# Substitutions at a nanobody–acyltransferase interface

The target is UDP-3-O-(3-hydroxymyristoyl)glucosamine N-acyltransferase from a Bacteroidales bacterium, possibly just one domain of it.

Target sequence: MEFTAPQIADFIQGTIVGDPSVKVKSFSKIEEGQPGTLSFLSNPKYNQYIYDCNASVILVNKDFEPEKEVKGTLIKVENAY

Starting nanobody: EVQLVESGGGLVQAGGSLRLSCAASGSTSIILSQRWYRQAPGKQRELVASIYLNGSTDYVDSVKGRFTISRDNAENTLYLQMNSLKPEDTAVYYCWDLRVDGEITYYWGQGTQVTVSS

Folding the sequences together gives this model.
């Protein structure tokens, strides 16, 4: 199945930051993010990967504040995975 | 492919309790969101309770304080504890989950009947 960022955000009670028109249908690891995929960033030790991640949607903790531009759309949730 | 099977429904008098279970069969996958819905005769299916990726929960106002959604990830089972049941809780109850199972997809259970007599 394919889902828009607003659909995912609704299902997981998240807040969208970025382009809401992006779509995802599968998962990728944050260090191997691909277009059309959803990635998770929950462990701060992996924060650096988000800036080169090509995932279309990235789930992040509510308190995550990017220091530079992120390629994909963020969905902020309370305690991402 | 995942199959969801509900159980625990039945006939109960008003003020009674039931615990619904939703067992998932199939491969291990990441669960993004899980919900209980219900559908009373002649009405649209409505959201009852949600449990999110982080374990937080949300409820429709009419069941707050009476119903509790929970899950056991080791048993791959979602629960709905229903206390202080009322005749208006009579419905078919469905579990639903959104997960990563190769692809991002959702599954519906077949439903279990709950009937609350006065």
């Amino acid at each position: 199945m394919e889902f828009t960022a607003p659909q995912i955000a609704d299902f997981i009670q998240g807040t969208i930051v970025g382009d809401p028109s992006v779509k995802v249908k599968s998962f990728s690891k944050i260090e191997e993010g691909q277009p059309g995929t959803l990635s998770f960033l929950s462990n701060p030790k992996y924060n650096q990967y988000i800036y080169d991640c090509n995932a279309s949607v990235i789930l992040v903790n509510k308190d995550f504040e990017p220091e530079k531009e992120v390629k994909g759309t963020l969905i902020k949730v309370e305690n991402a995975y | 492919e995942v199959q969801l099977v509900e159980s625990g429904g039945g006939l109960v008098q008003a003020g009674g309790s039931l615990r619904l279970s939703c067992a998932a069969s199939g491969s291990t996958s990441i669960i993004l969101s899980q919900r209980w819905y219900r559908q009373a005769p002649g009405k649209q299916r409505e959201l009852v309770a949600s449990i999110y990726l982080n374990g937080s929960t949300d409820y429709v106002d009419s069941v707050k304080g009476r119903f509790t959604i929970s899950r056991d990830n080791a048993e791959n089972t979602l629960y709905l504890q229903m206390n202080s049941l009322k005749p208006e809780d009579t419905a078919v109850y469905y579990c639903w989950d959104l997960r990563v199972d190769g692809e991002i997809t959702y599954y519906w259970g077949q439903g279990t009947q709950v009937t609350v007599s006065s």

All structures and outcomes here are computed, not measured in a laboratory. Numbering runs sequentially along each chain, without an antibody scheme.

The starting nanobody uses all three CDR loops. Its Ser33, Arg35, Tyr52, Trp96 and Leu98 surround the target's helical Phe11, while its Ile30 and Leu32 rest on target Phe40. CDR3 follows the target's N-terminus, with Ile104 hydrogen-bonding backbone to backbone with target Met1 and Lys25.

Each variant is built on the running best and compared with it. Substitutions are dropped unless noted.

## G102D/T105D

In CDR3, Gly102 grazes target Ser26 and Thr105 rests on target Met1. Does G102D/T105D leave affinity intact?

Prediction: Affinity actually increases.

Asp105 adds a hydrogen bond to the Met1 backbone, while Asp102 only brushes target Ser26 and Phe27. The bond may help, but neither substitution is tested alone. Both carry forward into the running best.

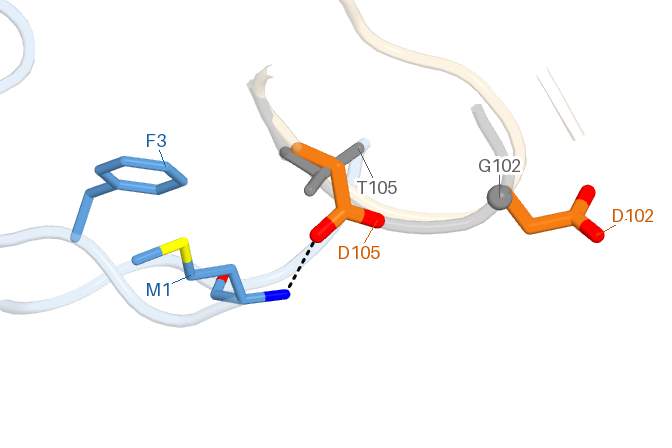
G102D/T105D near target Met1 and Phe3, with old side chains gray, new ones orange and target residues blue. Here and below, any dashes link polar atoms that lie close in one sampled model; the description keeps to bonds found in a majority of the models.

## Y52F/I104L

Tyr52 in CDR2 lies against target Phe11, Ile12 and Gln13. The side chain of Ile104 in CDR3 meets target Phe3, Val24, Lys25, Ser26 and Leu38. Is Y52F/I104L a stronger binder?

Prediction: No, it is weaker.

Phe52 keeps the same partners. Leu104 gains target Ile8 but leaves Val24, Ser26 and Leu38, making it the likelier cause. The nanobody also loses Asp105's hydrogen bond and a contact between its Leu53 and target Tyr81.

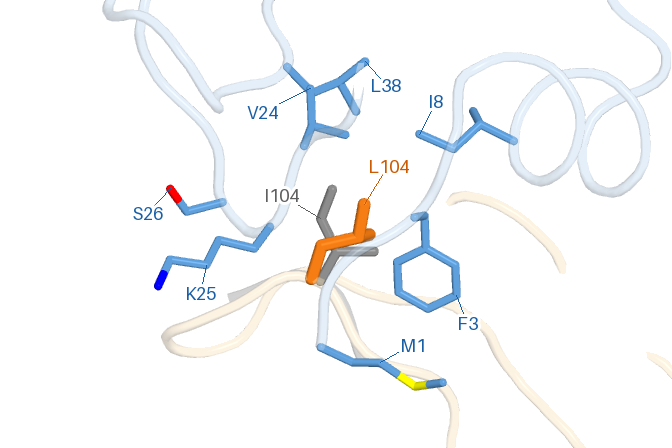
I104L among target Met1, Phe3, Ile8, Val24, Lys25, Ser26 and Leu38.

## Y52K/D58M

In CDR2, Tyr52 covers target Phe11 through Gln13, and Asp58 just reaches Gln13. Should we worry that Y52K/D58M harms binding?

Prediction: Yes, binding worsens.

Lys52 hydrogen-bonds to Gln13 but abandons Phe11 and Ile12, while Met58 remains marginal. A polar bond probably cannot replace a ring's cover of nonpolar surface, though the substitutions are not separated.

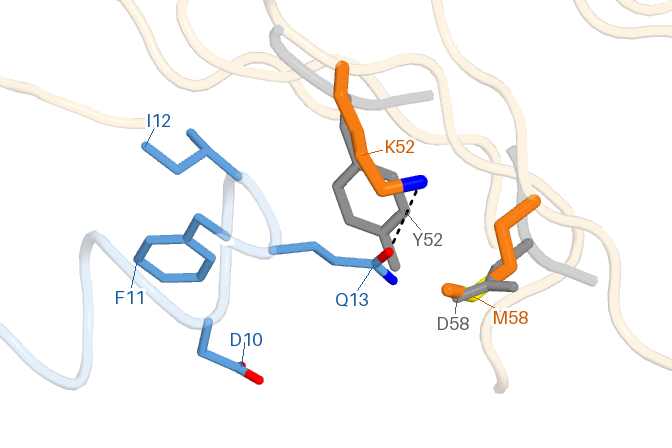
Y52K/D58M beside target Asp10, Phe11, Ile12 and Gln13.

## I104L

Ile104 nestles between target Phe3, Leu38 and the Val24–Ser26 loop. Relative to the running best, is I104L alone tighter or looser?

Prediction: Looser.

Leucine keeps the backbone bonds but again trades Val24, Ser26 and Leu38 for Ile8. Nanobody Leu53 gains target Ala80, while Asp105's hydrogen bond and Arg35's salt bridge to target Asp10 disappear. Since these side chains are isomers, shape seems decisive: isoleucine branches closer to the backbone.

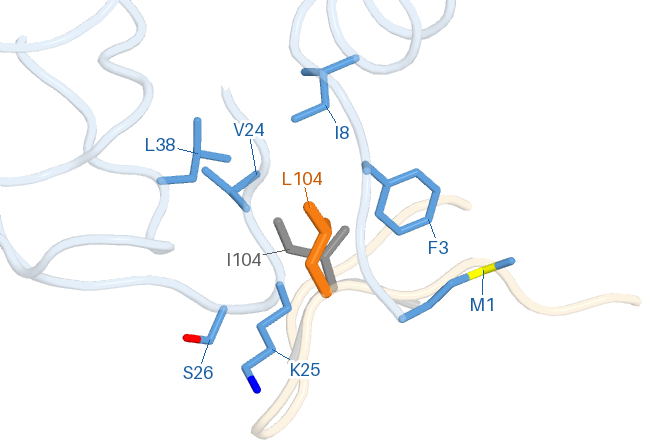
I104L with target Met1, Phe3, Ile8, Val24, Lys25, Ser26 and Leu38.

## R35Y/D102N

Arg35 in CDR1 pairs with target Asp10 and leans on Phe11. Asp102 skims target Ser26 and Phe27. Is R35Y/D102N beneficial, detrimental or neutral?

Prediction: Detrimental.

Tyr35 loses the salt bridge and scarcely reaches Phe11, while Asn102 stays peripheral. Nanobody Leu32 shifts from target Phe40 to Ile12, and Ser33 loses its hydrogen bond to Phe11. A disturbed fit around Phe11 may be responsible, although Asn102 could contribute.

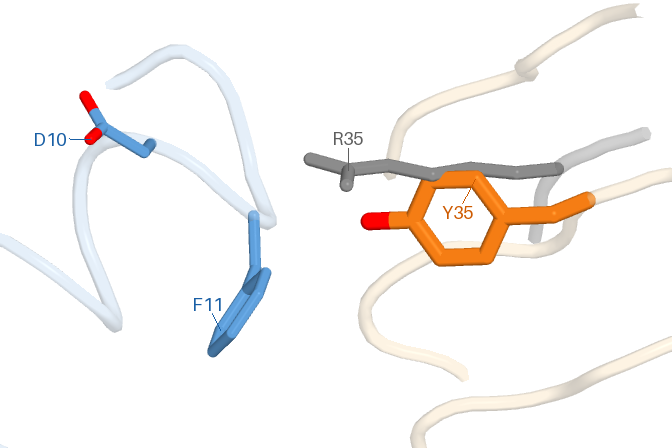
R35Y beside target Asp10 and Phe11.

## Y52W

The ring of Tyr52 spans target Phe11, Ile12 and Gln13. Does Y52W damage the interface?

Prediction: Yes, binding likely suffers badly.

The nanobody can no longer be placed reliably. Tryptophan's fused rings may be too bulky against this end of the target's helix.

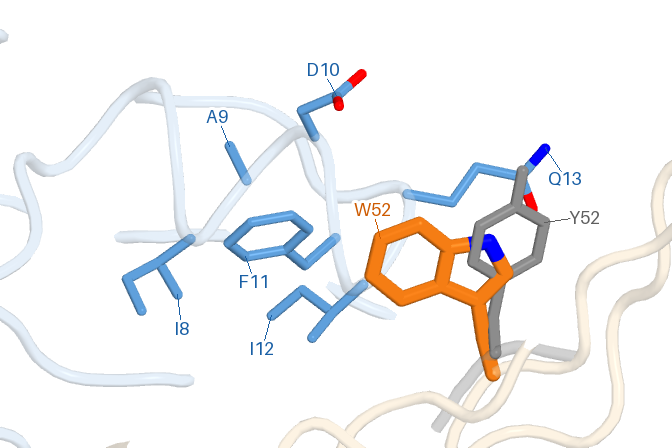
Y52W laid onto the earlier design's pose, beside target Ile8 through Gln13.

## I30L/D105S

Ile30 in CDR1 touches target Phe40, and Asp105 hydrogen-bonds to target Met1. Does I30L/D105S preserve affinity?

Prediction: No, affinity drops.

Leu30 moves to target Phe27, and nanobody Leu53 moves from target Tyr81 to Phe40. The shorter Ser105 loses the hydrogen bond and only grazes target Met1 and Phe3. Either the rearranged nonpolar contacts or the looser hold on Met1 could explain the drop.

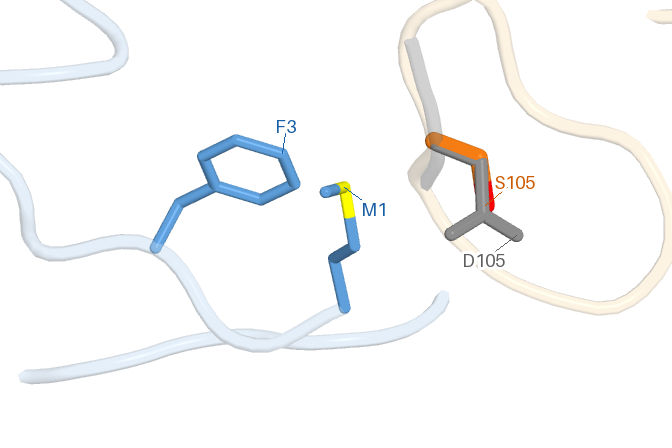
D105S near target Met1 and Phe3.

## W96Y

Trp96 in CDR3 sits against target Phe11. Does W96Y bind more strongly?

Prediction: No, it is much weaker.

No dependable binding arrangement emerges. Tyrosine is still aromatic, but tryptophan's broader surface may be needed to enclose Phe11 or support CDR3.

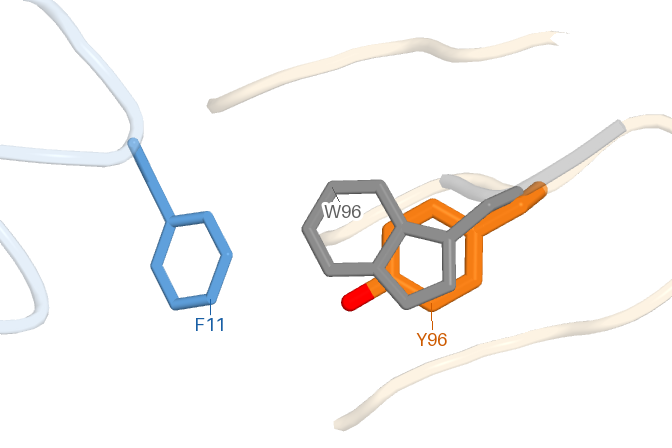
W96Y next to target Phe11.

## S33R/I104V

Ser33 in CDR1 touches target Phe11 and hydrogen-bonds to its backbone. Ile104 sits between target Phe3 and Leu38. Is S33R/I104V cause for concern?

Prediction: Yes, binding worsens sharply.

The modelled placement becomes uncertain. Arginine could crowd Phe11, and the smaller valine could leave a gap, but their effects cannot be separated.

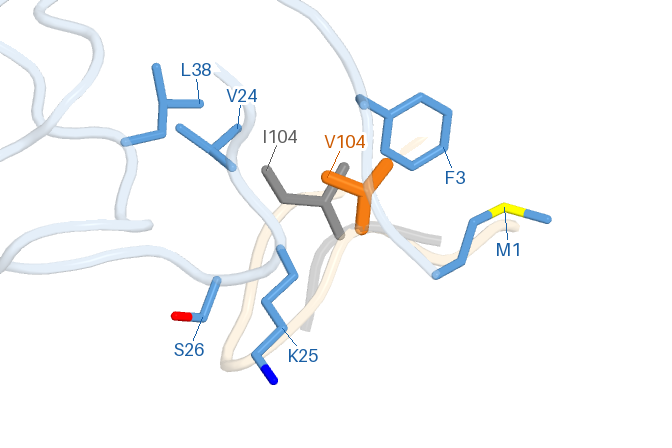
I104V among target Met1, Phe3, Val24, Lys25, Ser26 and Leu38.

## Y106S

Tyr106 in CDR3 covers target Met1 and Phe3. Is Y106S tighter or looser than the running best?

Prediction: Much looser.

Ser106 makes no lasting contact. Nanobody Glu103 also loses its hydrogen bond to the Met1 backbone, and Leu53 leaves target Tyr81. The ring probably shields the nonpolar N-terminal patch and steadies neighboring contacts.

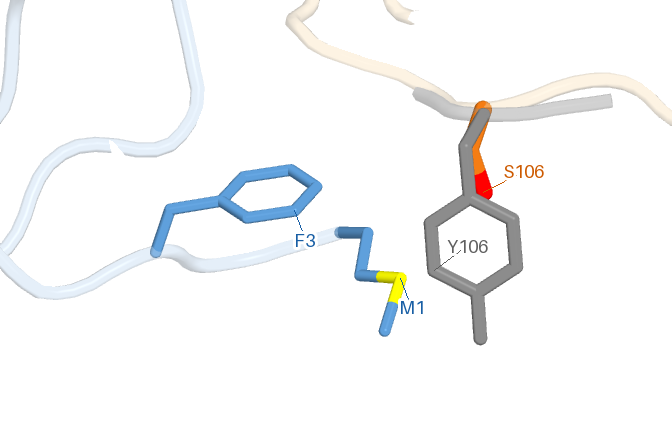
Y106S beside target Met1 and Phe3.

## L53F

Leu53 in CDR2 touches the target's last residue, Tyr81. Which label fits L53F: beneficial, detrimental or neutral?

Prediction: Detrimental.

Phe53 instead reaches target Ile12, Leu59 and Val77, and nanobody Leu32 gains target Leu38. These apparently suitable nonpolar contacts do not explain the decline.

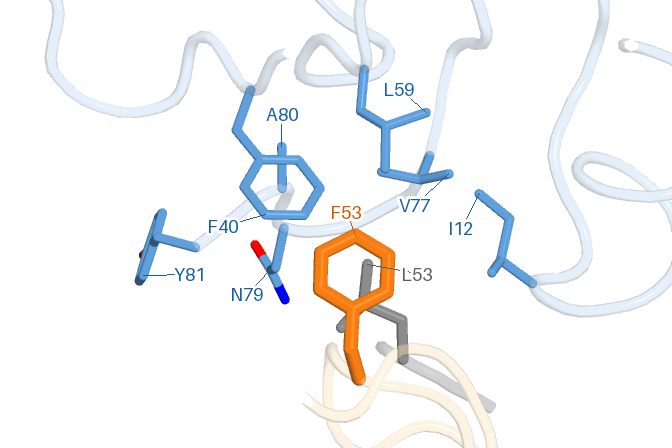
L53F amid target Ile12, Phe40, Leu59, Val77, Asn79, Ala80 and Tyr81.

## L32D/Y52W

Leu32 in CDR1 rests on target Phe40, and Tyr52 on target Phe11 through Gln13. Does L32D/Y52W harm the interface?

Prediction: Yes, binding likely suffers severely.

No trustworthy complex emerges. A charge beside Phe40 is plausibly costly, but Y52W alone already has this effect, so little is learned about position 32.

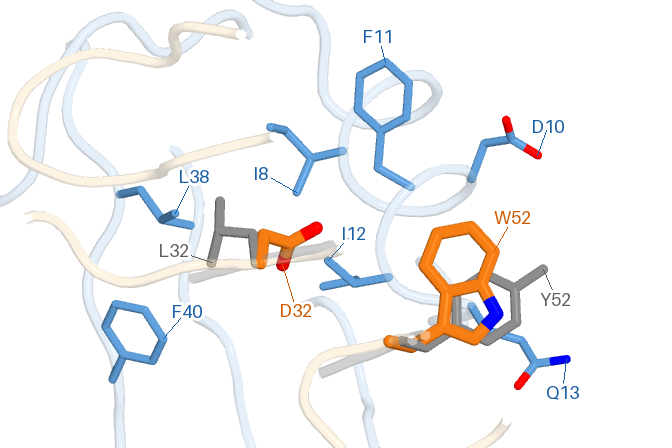
L32D/Y52W laid onto the earlier design's pose, with target Ile8, Asp10 through Gln13, Leu38 and Phe40.

## S33N

Ser33 contacts target Phe11 and hydrogen-bonds to its backbone. Is affinity maintained with S33N?

Prediction: Affinity actually rises substantially.

Asn33 still touches Phe11, but without the hydrogen bond. The Arg35 salt bridge to target Asp10 also goes, and Leu53 now meets target Ile12 instead of Tyr81. These contacts do not explain the gain, though the slightly larger asparagine may fit more snugly. S33N joins G102D/T105D in the running best.

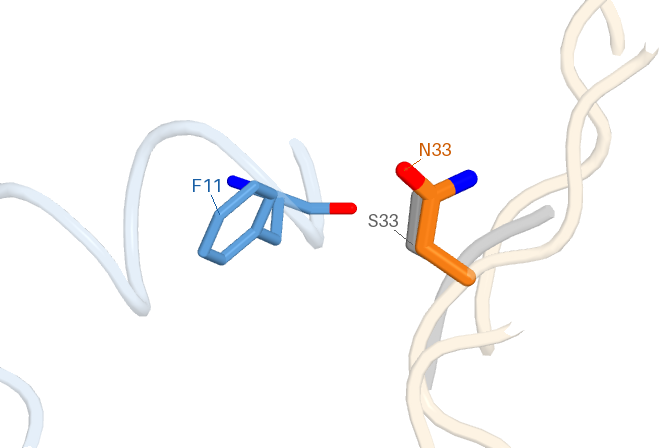
S33N next to target Phe11.

## I104R

Ile104 occupies the largely nonpolar site beside target Phe3, Val24 and Leu38. Is I104R a stronger binder?

Prediction: No, it is far weaker.

The nanobody has no convincing placement. A long, charged side chain probably suits neither the shape nor the chemistry of a site where even leucine falls short.

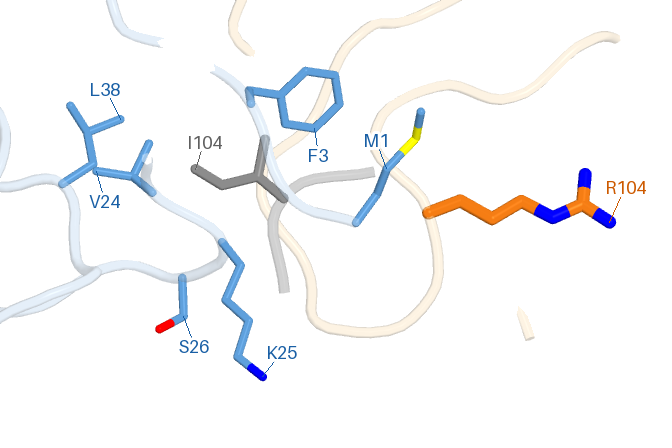
I104R laid onto the earlier design's pose, among target Met1, Phe3, Val24, Lys25, Ser26 and Leu38.

## L98G

Leu98 in CDR3 bridges target Phe3 and Phe11. Should we worry about L98G?

Prediction: Yes, binding deteriorates greatly.

The binding arrangement becomes unreliable. Glycine probably leaves a cavity between the two rings and may also make the loop more flexible.

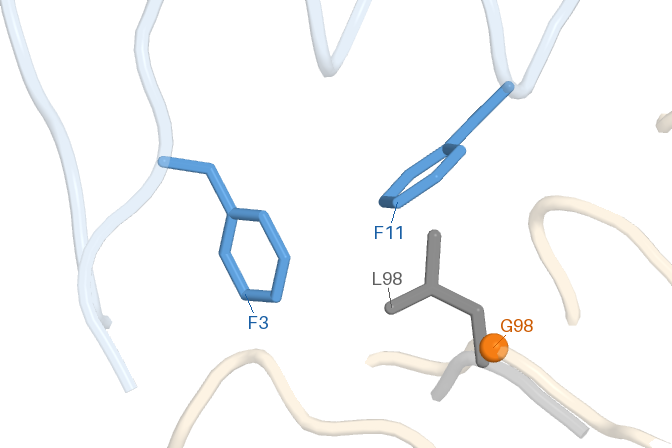
L98G beside target Phe3 and Phe11.

## L98Y/E103F

Leu98 touches target Phe3 and Phe11, while Glu103, also in CDR3, hydrogen-bonds to the target's Met1 backbone. Is L98Y/E103F tighter or looser?

Prediction: Far looser.

The complex cannot be modelled with confidence. Tyrosine may overfill the space that glycine would leave empty, but Phe103 could also be responsible.

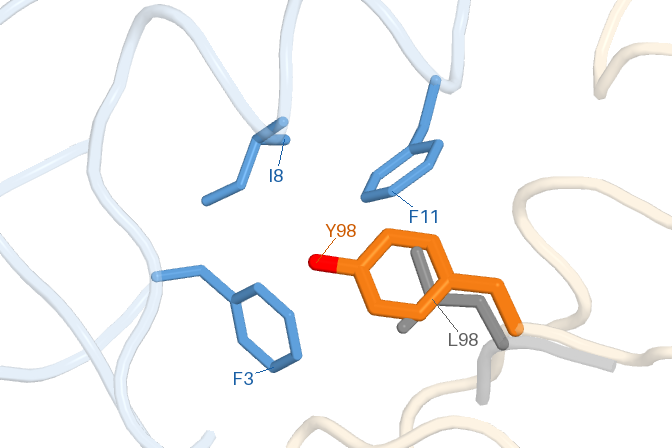
L98Y near target Phe3, Ile8 and Phe11.

## R35I/L53V

Arg35 now leans on target Phe11, and Leu53 on target Ile12. Is R35I/L53V beneficial, detrimental or neutral?

Prediction: Strongly detrimental.

Ile35 has no consistent target contact, while Val53 keeps Ile12. Nanobody Asn33 gains a hydrogen bond to the Phe11 backbone, and Asn54 loses one to the target's Glu78 backbone. Like Tyr35, Ile35 has less contact with Phe11, suggesting that arginine's reach matters, though neither is tested alone.

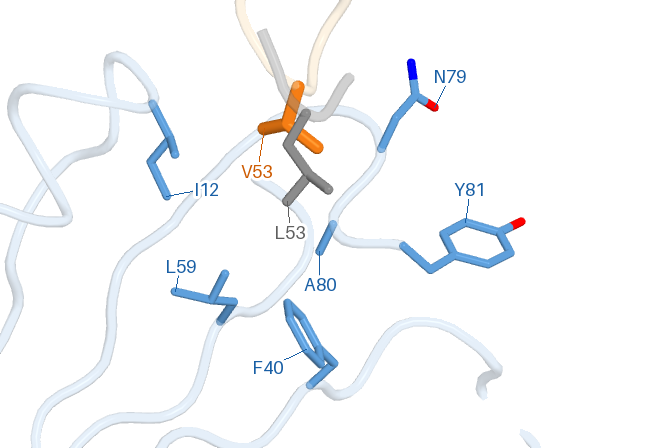
L53V amid target Ile12, Phe40, Leu59, Asn79, Ala80 and Tyr81.

## I30K/D102N

Ile30 now lies against target Phe27 and Phe40, and Asp102 brushes target Ser26. Does I30K/D102N damage the interface?

Prediction: Yes, binding likely suffers heavily.

The nanobody adopts a different pose, with Lys30 on target Phe11 and Asn102 faintly touching target Val77 and Asn79. Lysine's charge may be unwelcome in the original aromatic patch, but a role for Asn102 cannot be excluded.

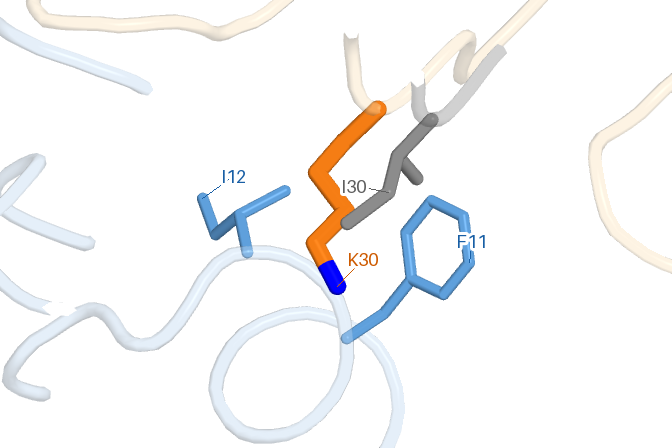
I30K near target Phe11 and Ile12, with the old binder laid onto the new pose.

## I30V/L98G

Ile30 contacts target Phe27 and Phe40, and Leu98 contacts target Phe3 and Phe11. Does I30V/L98G leave affinity intact?

Prediction: No, affinity falls steeply.

No reliable placement is found. L98G does this by itself, so valine at position 30 cannot be judged.

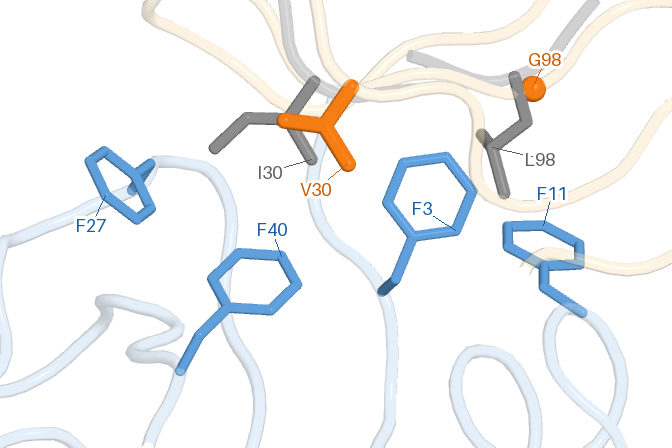
I30V/L98G with target Phe3, Phe11, Phe27 and Phe40.

## What the predictions favor

The best design overall is S33N/G102D/T105D, with a confidently modelled interface and much better predicted binding than the start.

Final nanobody: EVQLVESGGGLVQAGGSLRLSCAASGSTSIILNQRWYRQAPGKQRELVASIYLNGSTDYVDSVKGRFTISRDNAENTLYLQMNSLKPEDTAVYYCWDLRVDDEIDYYWGQGTQVTVSS

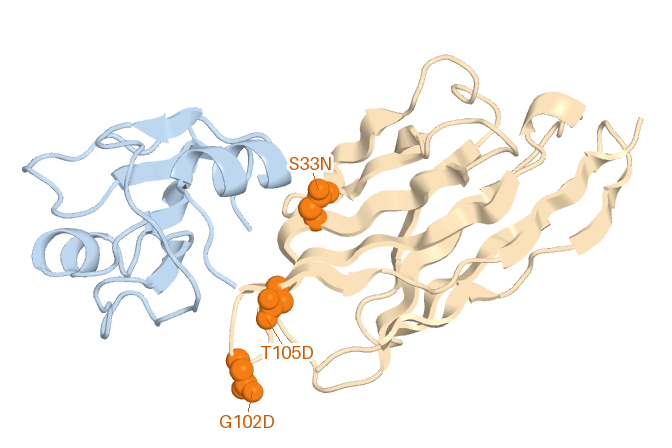
The whole final complex, with the target pale blue, the nanobody pale orange and side chains that differ from the start as orange spheres.

The predictions favor a close fit around target Phe11, supplied by the nanobody's Tyr52, Trp96, Leu98 and Asn33, probably helped by the long Arg35. Asparagine at 33 is the only substitution shown to help by itself, and the salt bridge to target Asp10 appears dispensable.

At the target's N-terminus, they favor isoleucine at nanobody position 104, with its backbone bonds, and tyrosine at 106 covering target Met1 and Phe3. Aspartates at 102 and 105 are supported as a pair. Nonpolar Ile30 and Leu32 appear suited to the target's Phe27–Phe40 patch, although neither is tested alone.

The substitutions to avoid shrink Trp96, Leu98 or Tyr106, enlarge Tyr52 or Leu53, or reshape or charge Ile104. Even conservative swaps lower predicted affinity, so this target appears to want matching shape as well as nonpolar chemistry.